Tuning a helical minibinder against a corrinoid adenosyltransferase

The target is a corrinoid adenosyltransferase from a Xanthomonadales bacterium, possibly just one domain of the full protein.

Target sequence: MGNRLSKIVTKTGDDGTTGLASGDRIAKDDSLIEAIGAIDELNSSIGLVRCVCANSKLKKELKELQNTMFNYGGDLCLEGSLLIKHKDIETLDDSIQSYNQSLSPLKNFVLPAGSELTARLHMSRSICRRAERRVVTASKSHEFNPLLKVYINRLSDWLFVLARVTDETEEELWSV

The starting design is a 78-residue minibinder: SLADEAIRLLAVQQYLMVISDDPDMLIALAKENIEKLEDFADQVREQGDGPQTRQDYRDIRLIIRIMKRLLRQAERMR

Co-folded model of the target and the binder:
């Protein structure tokens, strides 16, 4: 199995494209492939959040996020692609601001728990932060849309705010 | 623009080629995208023959060629 990949020859120059994965150009453990996989995992976790979400406005926002994550993945895969726009970041900022208006200041760290919806949002937030680390790592050796780092950083804040807003009970705080 | 949308279709198809284990879905999507791209090319030609329109047409034709290669790659995954 291991040496059979070296026998599968494709003419990489024949396609005339850049950024396409091939056996000769991008290995499975390349930092870019790790980032792409992390984005896919994040998007899948948002799908799980949607499964337990009854609020139609929030469910729509989460669906729009999943579509945006396909654009995000496209920007990782196609050099020169600029599908994530400043407007996408502004949409997150506006939503964060709107949701924050109903939240009181925190006195301590929040336990990542609550209803199933809240708990799944915290899992997505944690996955999003790991995906951000993978994108940052990939950006050291690959060129892609500079807004990708800004967007994913803001997305983890958005997921945190959503987890707080959807908590139906008093938030459980870390205690020593 | 239609050329921008063509780029999006290509970028997303490439992303899905990396993350998906479902060659039948990749094939179906690539075929659908080729049909859309051919329609985009026709629409661009109807918009006139200025330098930007000719460039957009050439860009879309290139994207169609690349999408057809991605289709063949997906067919080999079966």

The site combines a helical surface of the target (I33, I36, I39, D40, M69, F70, N71, G73, G74 and C77) with nearby loop residues, including L78, S81 and L83. The starting design lays its first helix across this surface. Every structure and effect described here is computed, from predicted complexes assessed at the interface, and none is measured. Each step mutates the running best and is compared with it. Mutations are always in the binder, and residues on the other side are labelled as the target's.

1. Y15->L and R69->H go in together. Y15, on the first helix, lies against target I36, F70, G73 and C77, while R69, on the third, has no lasting contact with the target. The variant underperforms in silico. L15 keeps target F70, G73 and C77 but no longer reaches I36, and H69 meets target G16 and T17. The binder shifts, bringing its L62 onto target V9 and taking its L16 off target F70. The shorter reach of leucine is a plausible cause, though the two mutations are not separated here.

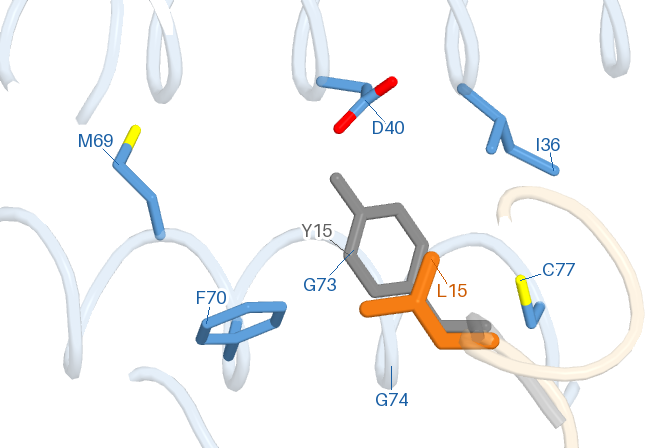
Y15->L beside target I36, F70, G73 and C77, with the old side chain in gray, the new one in orange and target residues in blue. Each close-up shows one of several predicted models, with close polar atoms joined by dashes; only those that persist from model to model count as bonds in the text.

2. A11->W replaces a methyl group that sits against target G74 and L78. Predicted affinity falls sharply. The tryptophan touches target F70, G73, G74 and C77 and hydrogen-bonds to the F70 backbone. As the binder moves, its D4 forms a salt bridge with target K85, its I7 meets target L83, and its Q14 hydrogen-bonds to the backbone of target V9. However, binder L10 loses target L78, and Y15 loses target I36 and G73. The indole seems to intrude on the space Y15 uses, and the new contacts do not make up for it. The starting design remains the running best.

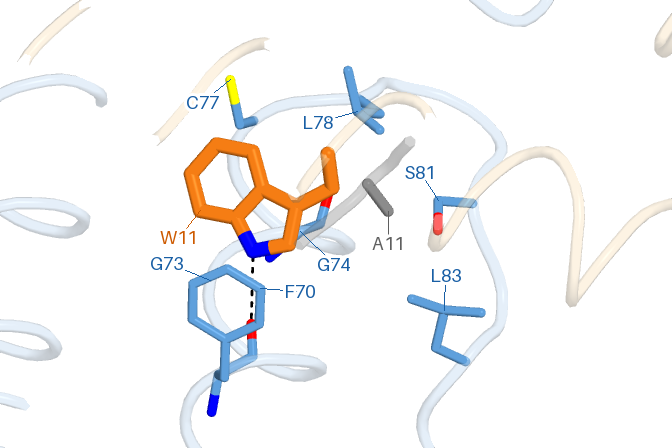
A11->W with target F70, G73, G74, C77 and L78.

3. A11->Y is paired with Y15->H, changing both the alanine against target G74 and L78 and the ring that spans target I36, F70, G73 and C77. The modelled interaction gets much weaker. The prediction cannot place the binder reliably, so there are no new contacts to read. Crowding at position 11 would fit step 2, but the smaller, more polar ring at 15 could be just as responsible.

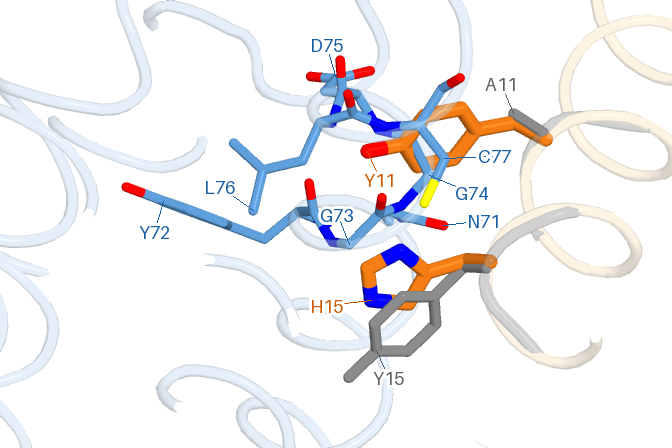
A11->Y and Y15->H, overlaid on the earlier design's pose, near target G73, G74 and C77.

4. Y15->L returns, this time with L16->K. The tyrosine covers the patch from target I36 to C77, and the neighbouring L16 leans on target F70. Computed binding goes down. L15 again holds target F70, G73 and C77 without I36, and K16 only grazes F70. Both leucine variants miss the same target residue and both fall behind, which suggests that reaching I36 matters, although the lysine may add a cost of its own.

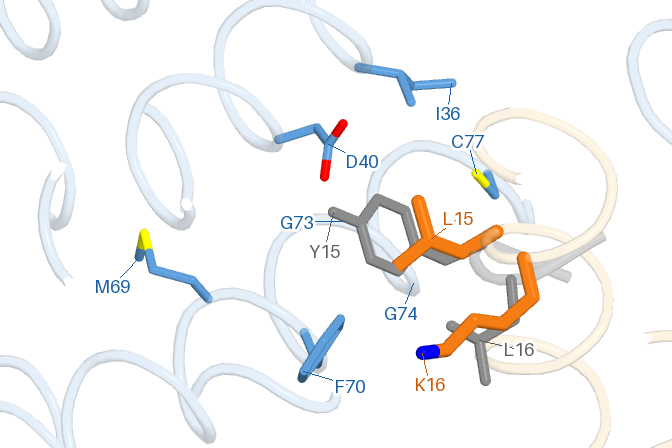
Y15->L and L16->K with target I36, F70, G73 and C77.

5. V12->A and L16->D alter two residues, a helical turn apart, that both rest on target F70. Predicted affinity is far lower, and no dependable binding arrangement emerges. Alanine offers less nonpolar surface than valine, and aspartate is short, charged and a poor helix former. Together they probably leave the target's phenyl ring poorly covered, but the blame cannot be divided between them.

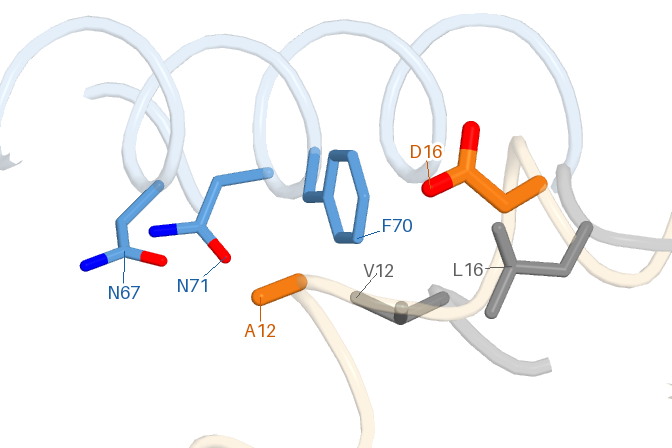
V12->A and L16->D, overlaid on the earlier design's pose, near target N67, F70 and N71.

6. Y15->I is made alone, at the position touching target I36, F70, G73 and C77. It underperforms in silico by a wide margin, and the binder's placement becomes uncertain. With nothing else changed, this shows that being hydrophobic is not enough here. Glycine has no side chain, so target G73 presumably offers a flat floor that suits a ring better than a short side chain that branches next to the backbone.

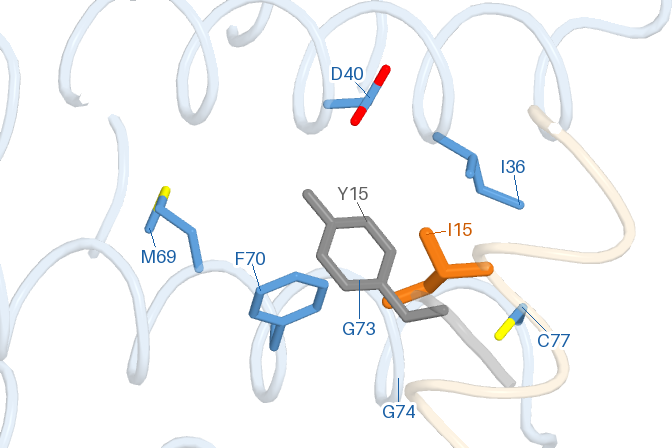
Y15->I with target I36, F70, G73 and C77.

7. Y15->R comes with I19->S. Y15 occupies the patch around target G73, and I19, a turn further along, lies against target D40. Computed binding drops steeply, and the model settles on no trustworthy complex. Arginine brings a charge to a largely nonpolar patch, while serine gives up most of the bulk of isoleucine. Either could be the problem.

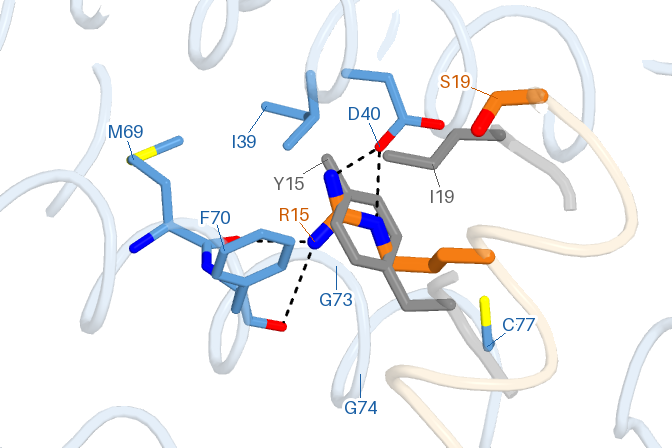
Y15->R and I19->S with target D40, F70, G73 and C77.

8. A11->L is combined with Y15->R, replacing the methyl against target G74 and L78 as well as the ring against target I36, F70, G73 and C77. The modelled interaction is again much weaker, with no reliable docking to inspect. Arginine at 15 is common to this step and the previous one, so it is a natural suspect, but leucine may also be too large for position 11. The starting design is still the running best.

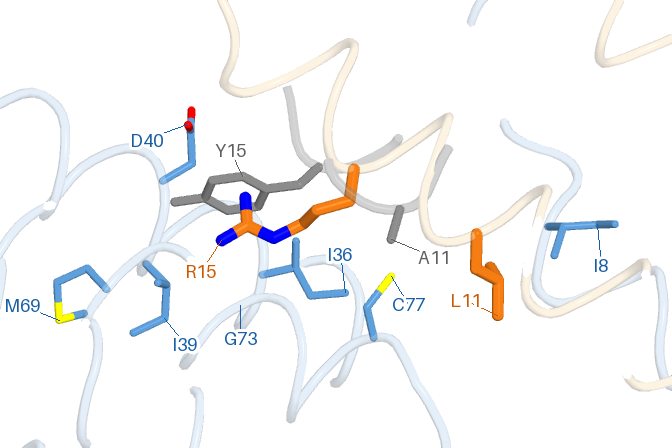
A11->L and Y15->R with target I36, M69, G73 and C77.

9. L16->E changes a single residue in contact with target F70. Predicted affinity is about the same. E16 still lies against the ring, probably through its methylene groups, with the carboxylate free to face water. Position 16 therefore looks like an edge position that can accept a charge, and charge there is unlikely to be the whole explanation for steps 4 and 5. The mutation is not kept.

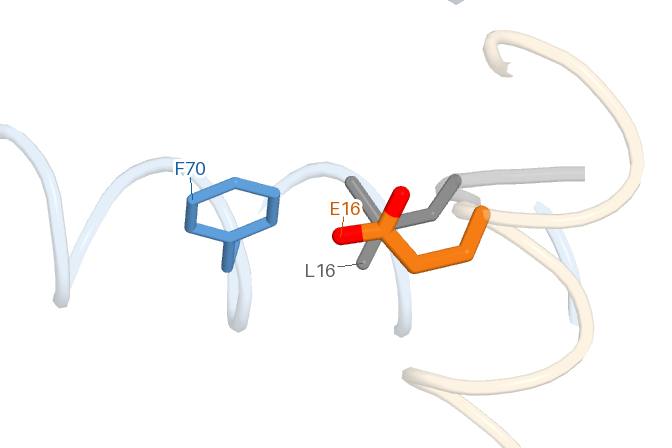
L16->E next to target F70.

10. Q14->K replaces a first-helix glutamine that only brushes target G19, C77 and L78. This variant outperforms the running best in silico. K14 makes firm contact with target C77 and L78, and the binder shifts so that D59, L62 and I63 on its third helix meet target V9. No salt bridge appears, so the gain more likely comes from the long hydrocarbon stem of lysine and from the new seating. Q14->K is carried forward in the new running best.

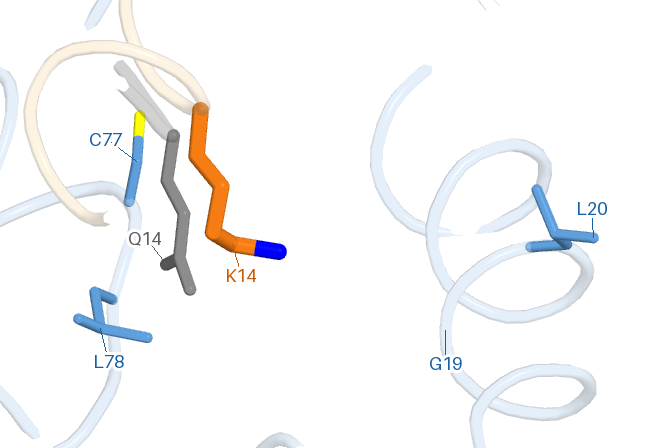
Q14->K with target G19, L20, C77 and L78.

11. I7->V trims a first-helix residue that touches target L5 and I8 in the running best. Computed binding is essentially unchanged. V7 keeps target L5 and lets go of I8, while binder D59 and I63 come off target V9. These contacts near the target's N-terminus seem to contribute little individually. I7 stays.

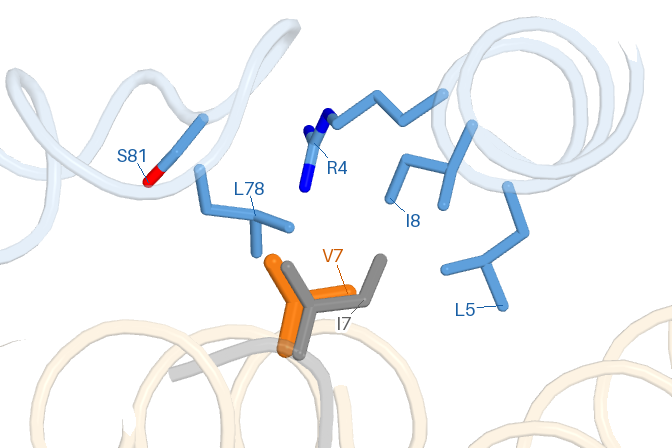
I7->V with target L5, I8 and L78.

12. Y15->F and I66->E are made together. Y15 sits on target I36, F70, G73 and C77, and I66, on the third helix, touches target T12. The modelled interaction is about as strong as before. F15 keeps the same partners as tyrosine, and E66 hydrogen-bonds to target T17, while binder L16 loses target F70 and D59 loses target V9. Unless the two mutations offset each other, the six-membered ring is what counts at 15 and the hydroxyl is dispensable. This pair is not adopted.

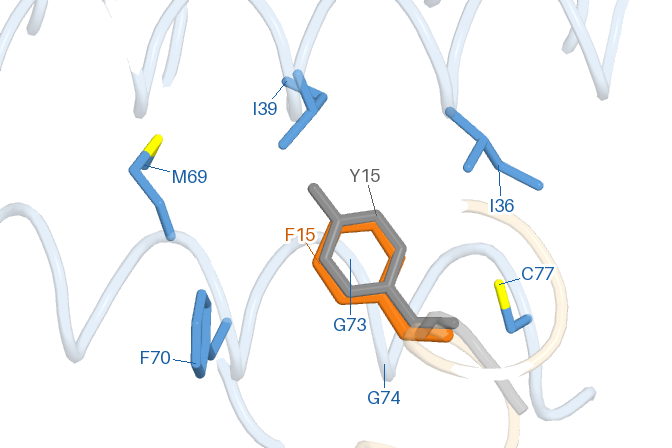
Y15->F with target I36, F70, G73 and C77.

13. L62->V shortens a third-helix residue lying against target V9 and G13. Predicted affinity hardly moves. V62 still reaches target V9 but not G13, which suggests that this part of the interface does not depend on an exact fit. The running best keeps L62.

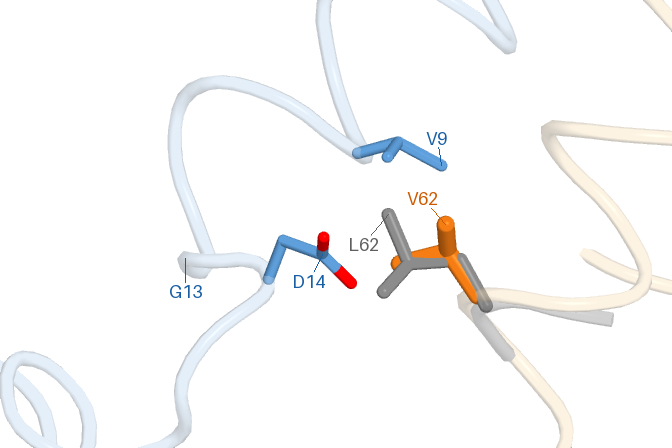
L62->V with target V9, G13 and D14.

14. Y15->H is now made by itself, swapping the ring that contacts target I36, F70, G73 and C77. Predicted affinity is much lower. H15 stays on target F70, G73 and C77 but, like leucine, misses I36. A flat ring alone is evidently insufficient, as the smaller and more polar imidazole probably covers this nonpolar patch poorly. Of the residues tried here, only tyrosine and phenylalanine are seen to reach target I36.

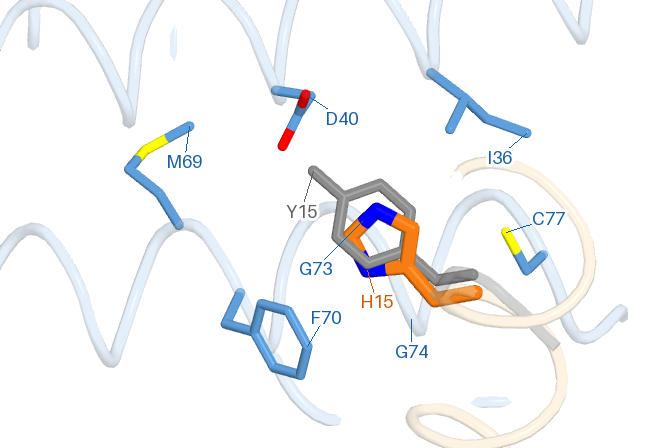
Y15->H with target I36, F70, G73 and C77.

15. R8->M changes a first-helix residue that rests against target L83. Computed binding goes down a long way. M8 still touches target L83, although the binder shifts, and the contacts do not explain the loss. Arginine may contribute through longer-range electrostatics or by steadying the binder's orientation, but that is conjecture. R8 is retained.

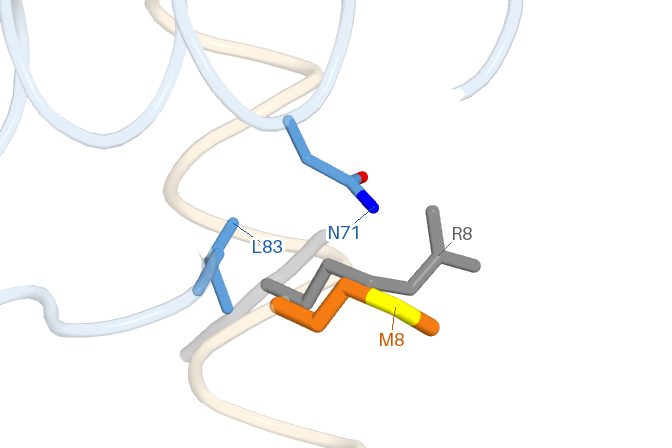
R8->M with target N71 and L83.

16. L16->I is paired with I66->E. In the running best, L16 contacts target F70 and I66 contacts target T12. Predicted affinity rises. I16 remains on target F70, E66 has no persistent partner on the target, and the binder shifts, with its D59 and I63 leaving target V9. The contacts offer no clear reason for the gain. I66->E was also part of the neutral step 12, but with a different companion mutation, so neither change can take the credit alone. Both join K14 in the new running best.

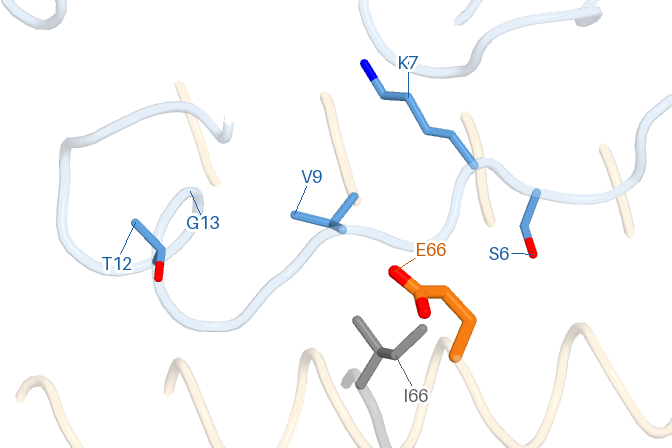
I66->E with target K7, V9, T12 and G13.

17. A11->S adds a hydroxyl to the small side chain against target G74 and L78. The modelled interaction gets weaker. S11 keeps both contacts and gains a hydrogen bond to target S81, but binder K14 loses target C77. The new bond probably does not repay the cost of putting a polar group in a snug nonpolar spot, and serine is also a poorer helix former than alanine. A11 stays.

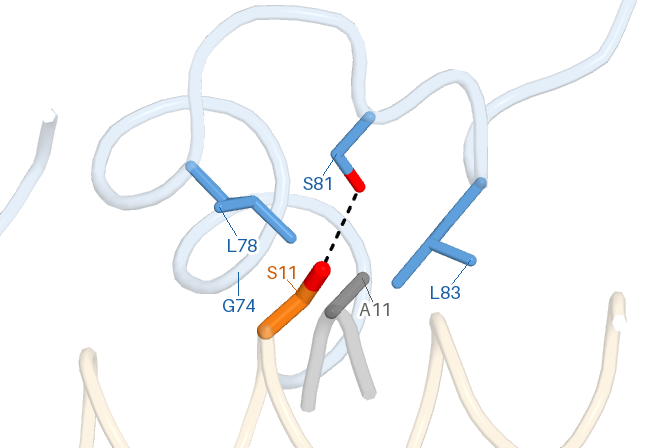
A11->S with target G74, L78, S81 and L83.

18. I16->V and I19->E change the residues lying against target F70 and D40, respectively. The pair underperforms heavily in silico. V16 still touches target F70, and E19 contacts target I36 and D40, which puts its negative charge close to that of the aspartate. Repulsion is the likeliest explanation, though the smaller valine may contribute too. Neither mutation is kept.

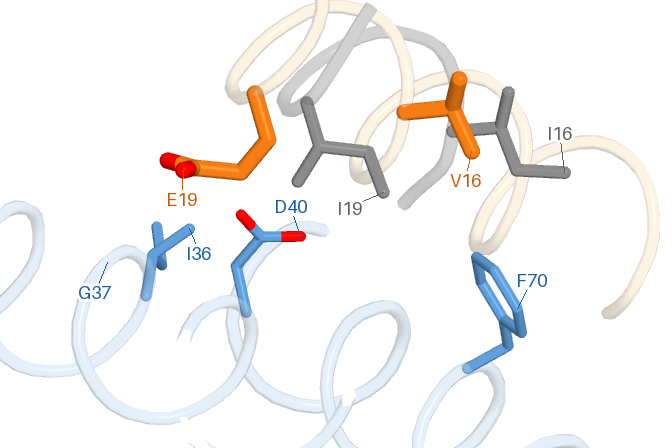
I16->V and I19->E with target I36, D40 and F70.

The overall best is the design from step 16, carrying Q14->K, L16->I and I66->E. Its predicted affinity is far higher than that of the starting design, and its interface is modelled with confidence.

Final sequence: SLADEAIRLLAVQKYIMVISDDPDMLIALAKENIEKLEDFADQVREQGDGPQTRQDYRDIRLIIREMKRLLRQAERMR

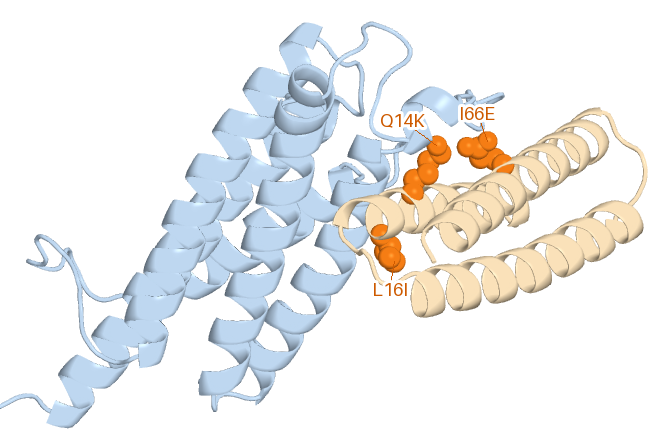
The whole final complex, with the target in pale blue, the binder in pale orange and the side chains that differ from the start as orange spheres.

The predictions favor a binder whose first helix carries most of the interface. At its centre, position 15 needs a large aromatic ring, tyrosine or probably phenylalanine, that lies over target G73 and spans I36, F70 and C77. Position 11 does best as alanine against target G74 and L78. Lysine is favored over glutamine at 14, along target C77 and L78, and arginine over methionine at 8, beside target L83.

Around that centre, the best design has L10 on target L78, V12 and I16 on target F70, V18 on target I36, and I19 against target D40. Position 16 has some latitude, and positions 10 and 18 are untested. Binder I7, D59 and I63 all end up against target L5. The periphery looks forgiving, since valine is tolerated at 7 and 62, and glutamate at 66 is favored in combination with I16.

The predictions argue against aliphatic, charged or smaller polar replacements at 15, and against bulk or a hydroxyl at 11. With less certainty, because those mutations came in pairs, they also disfavor stripping nonpolar cover from target F70 and placing a small polar or acidic residue at 19, next to target D40. An added hydrogen bond or salt bridge is not enough to raise predicted affinity here when the central packing is disturbed.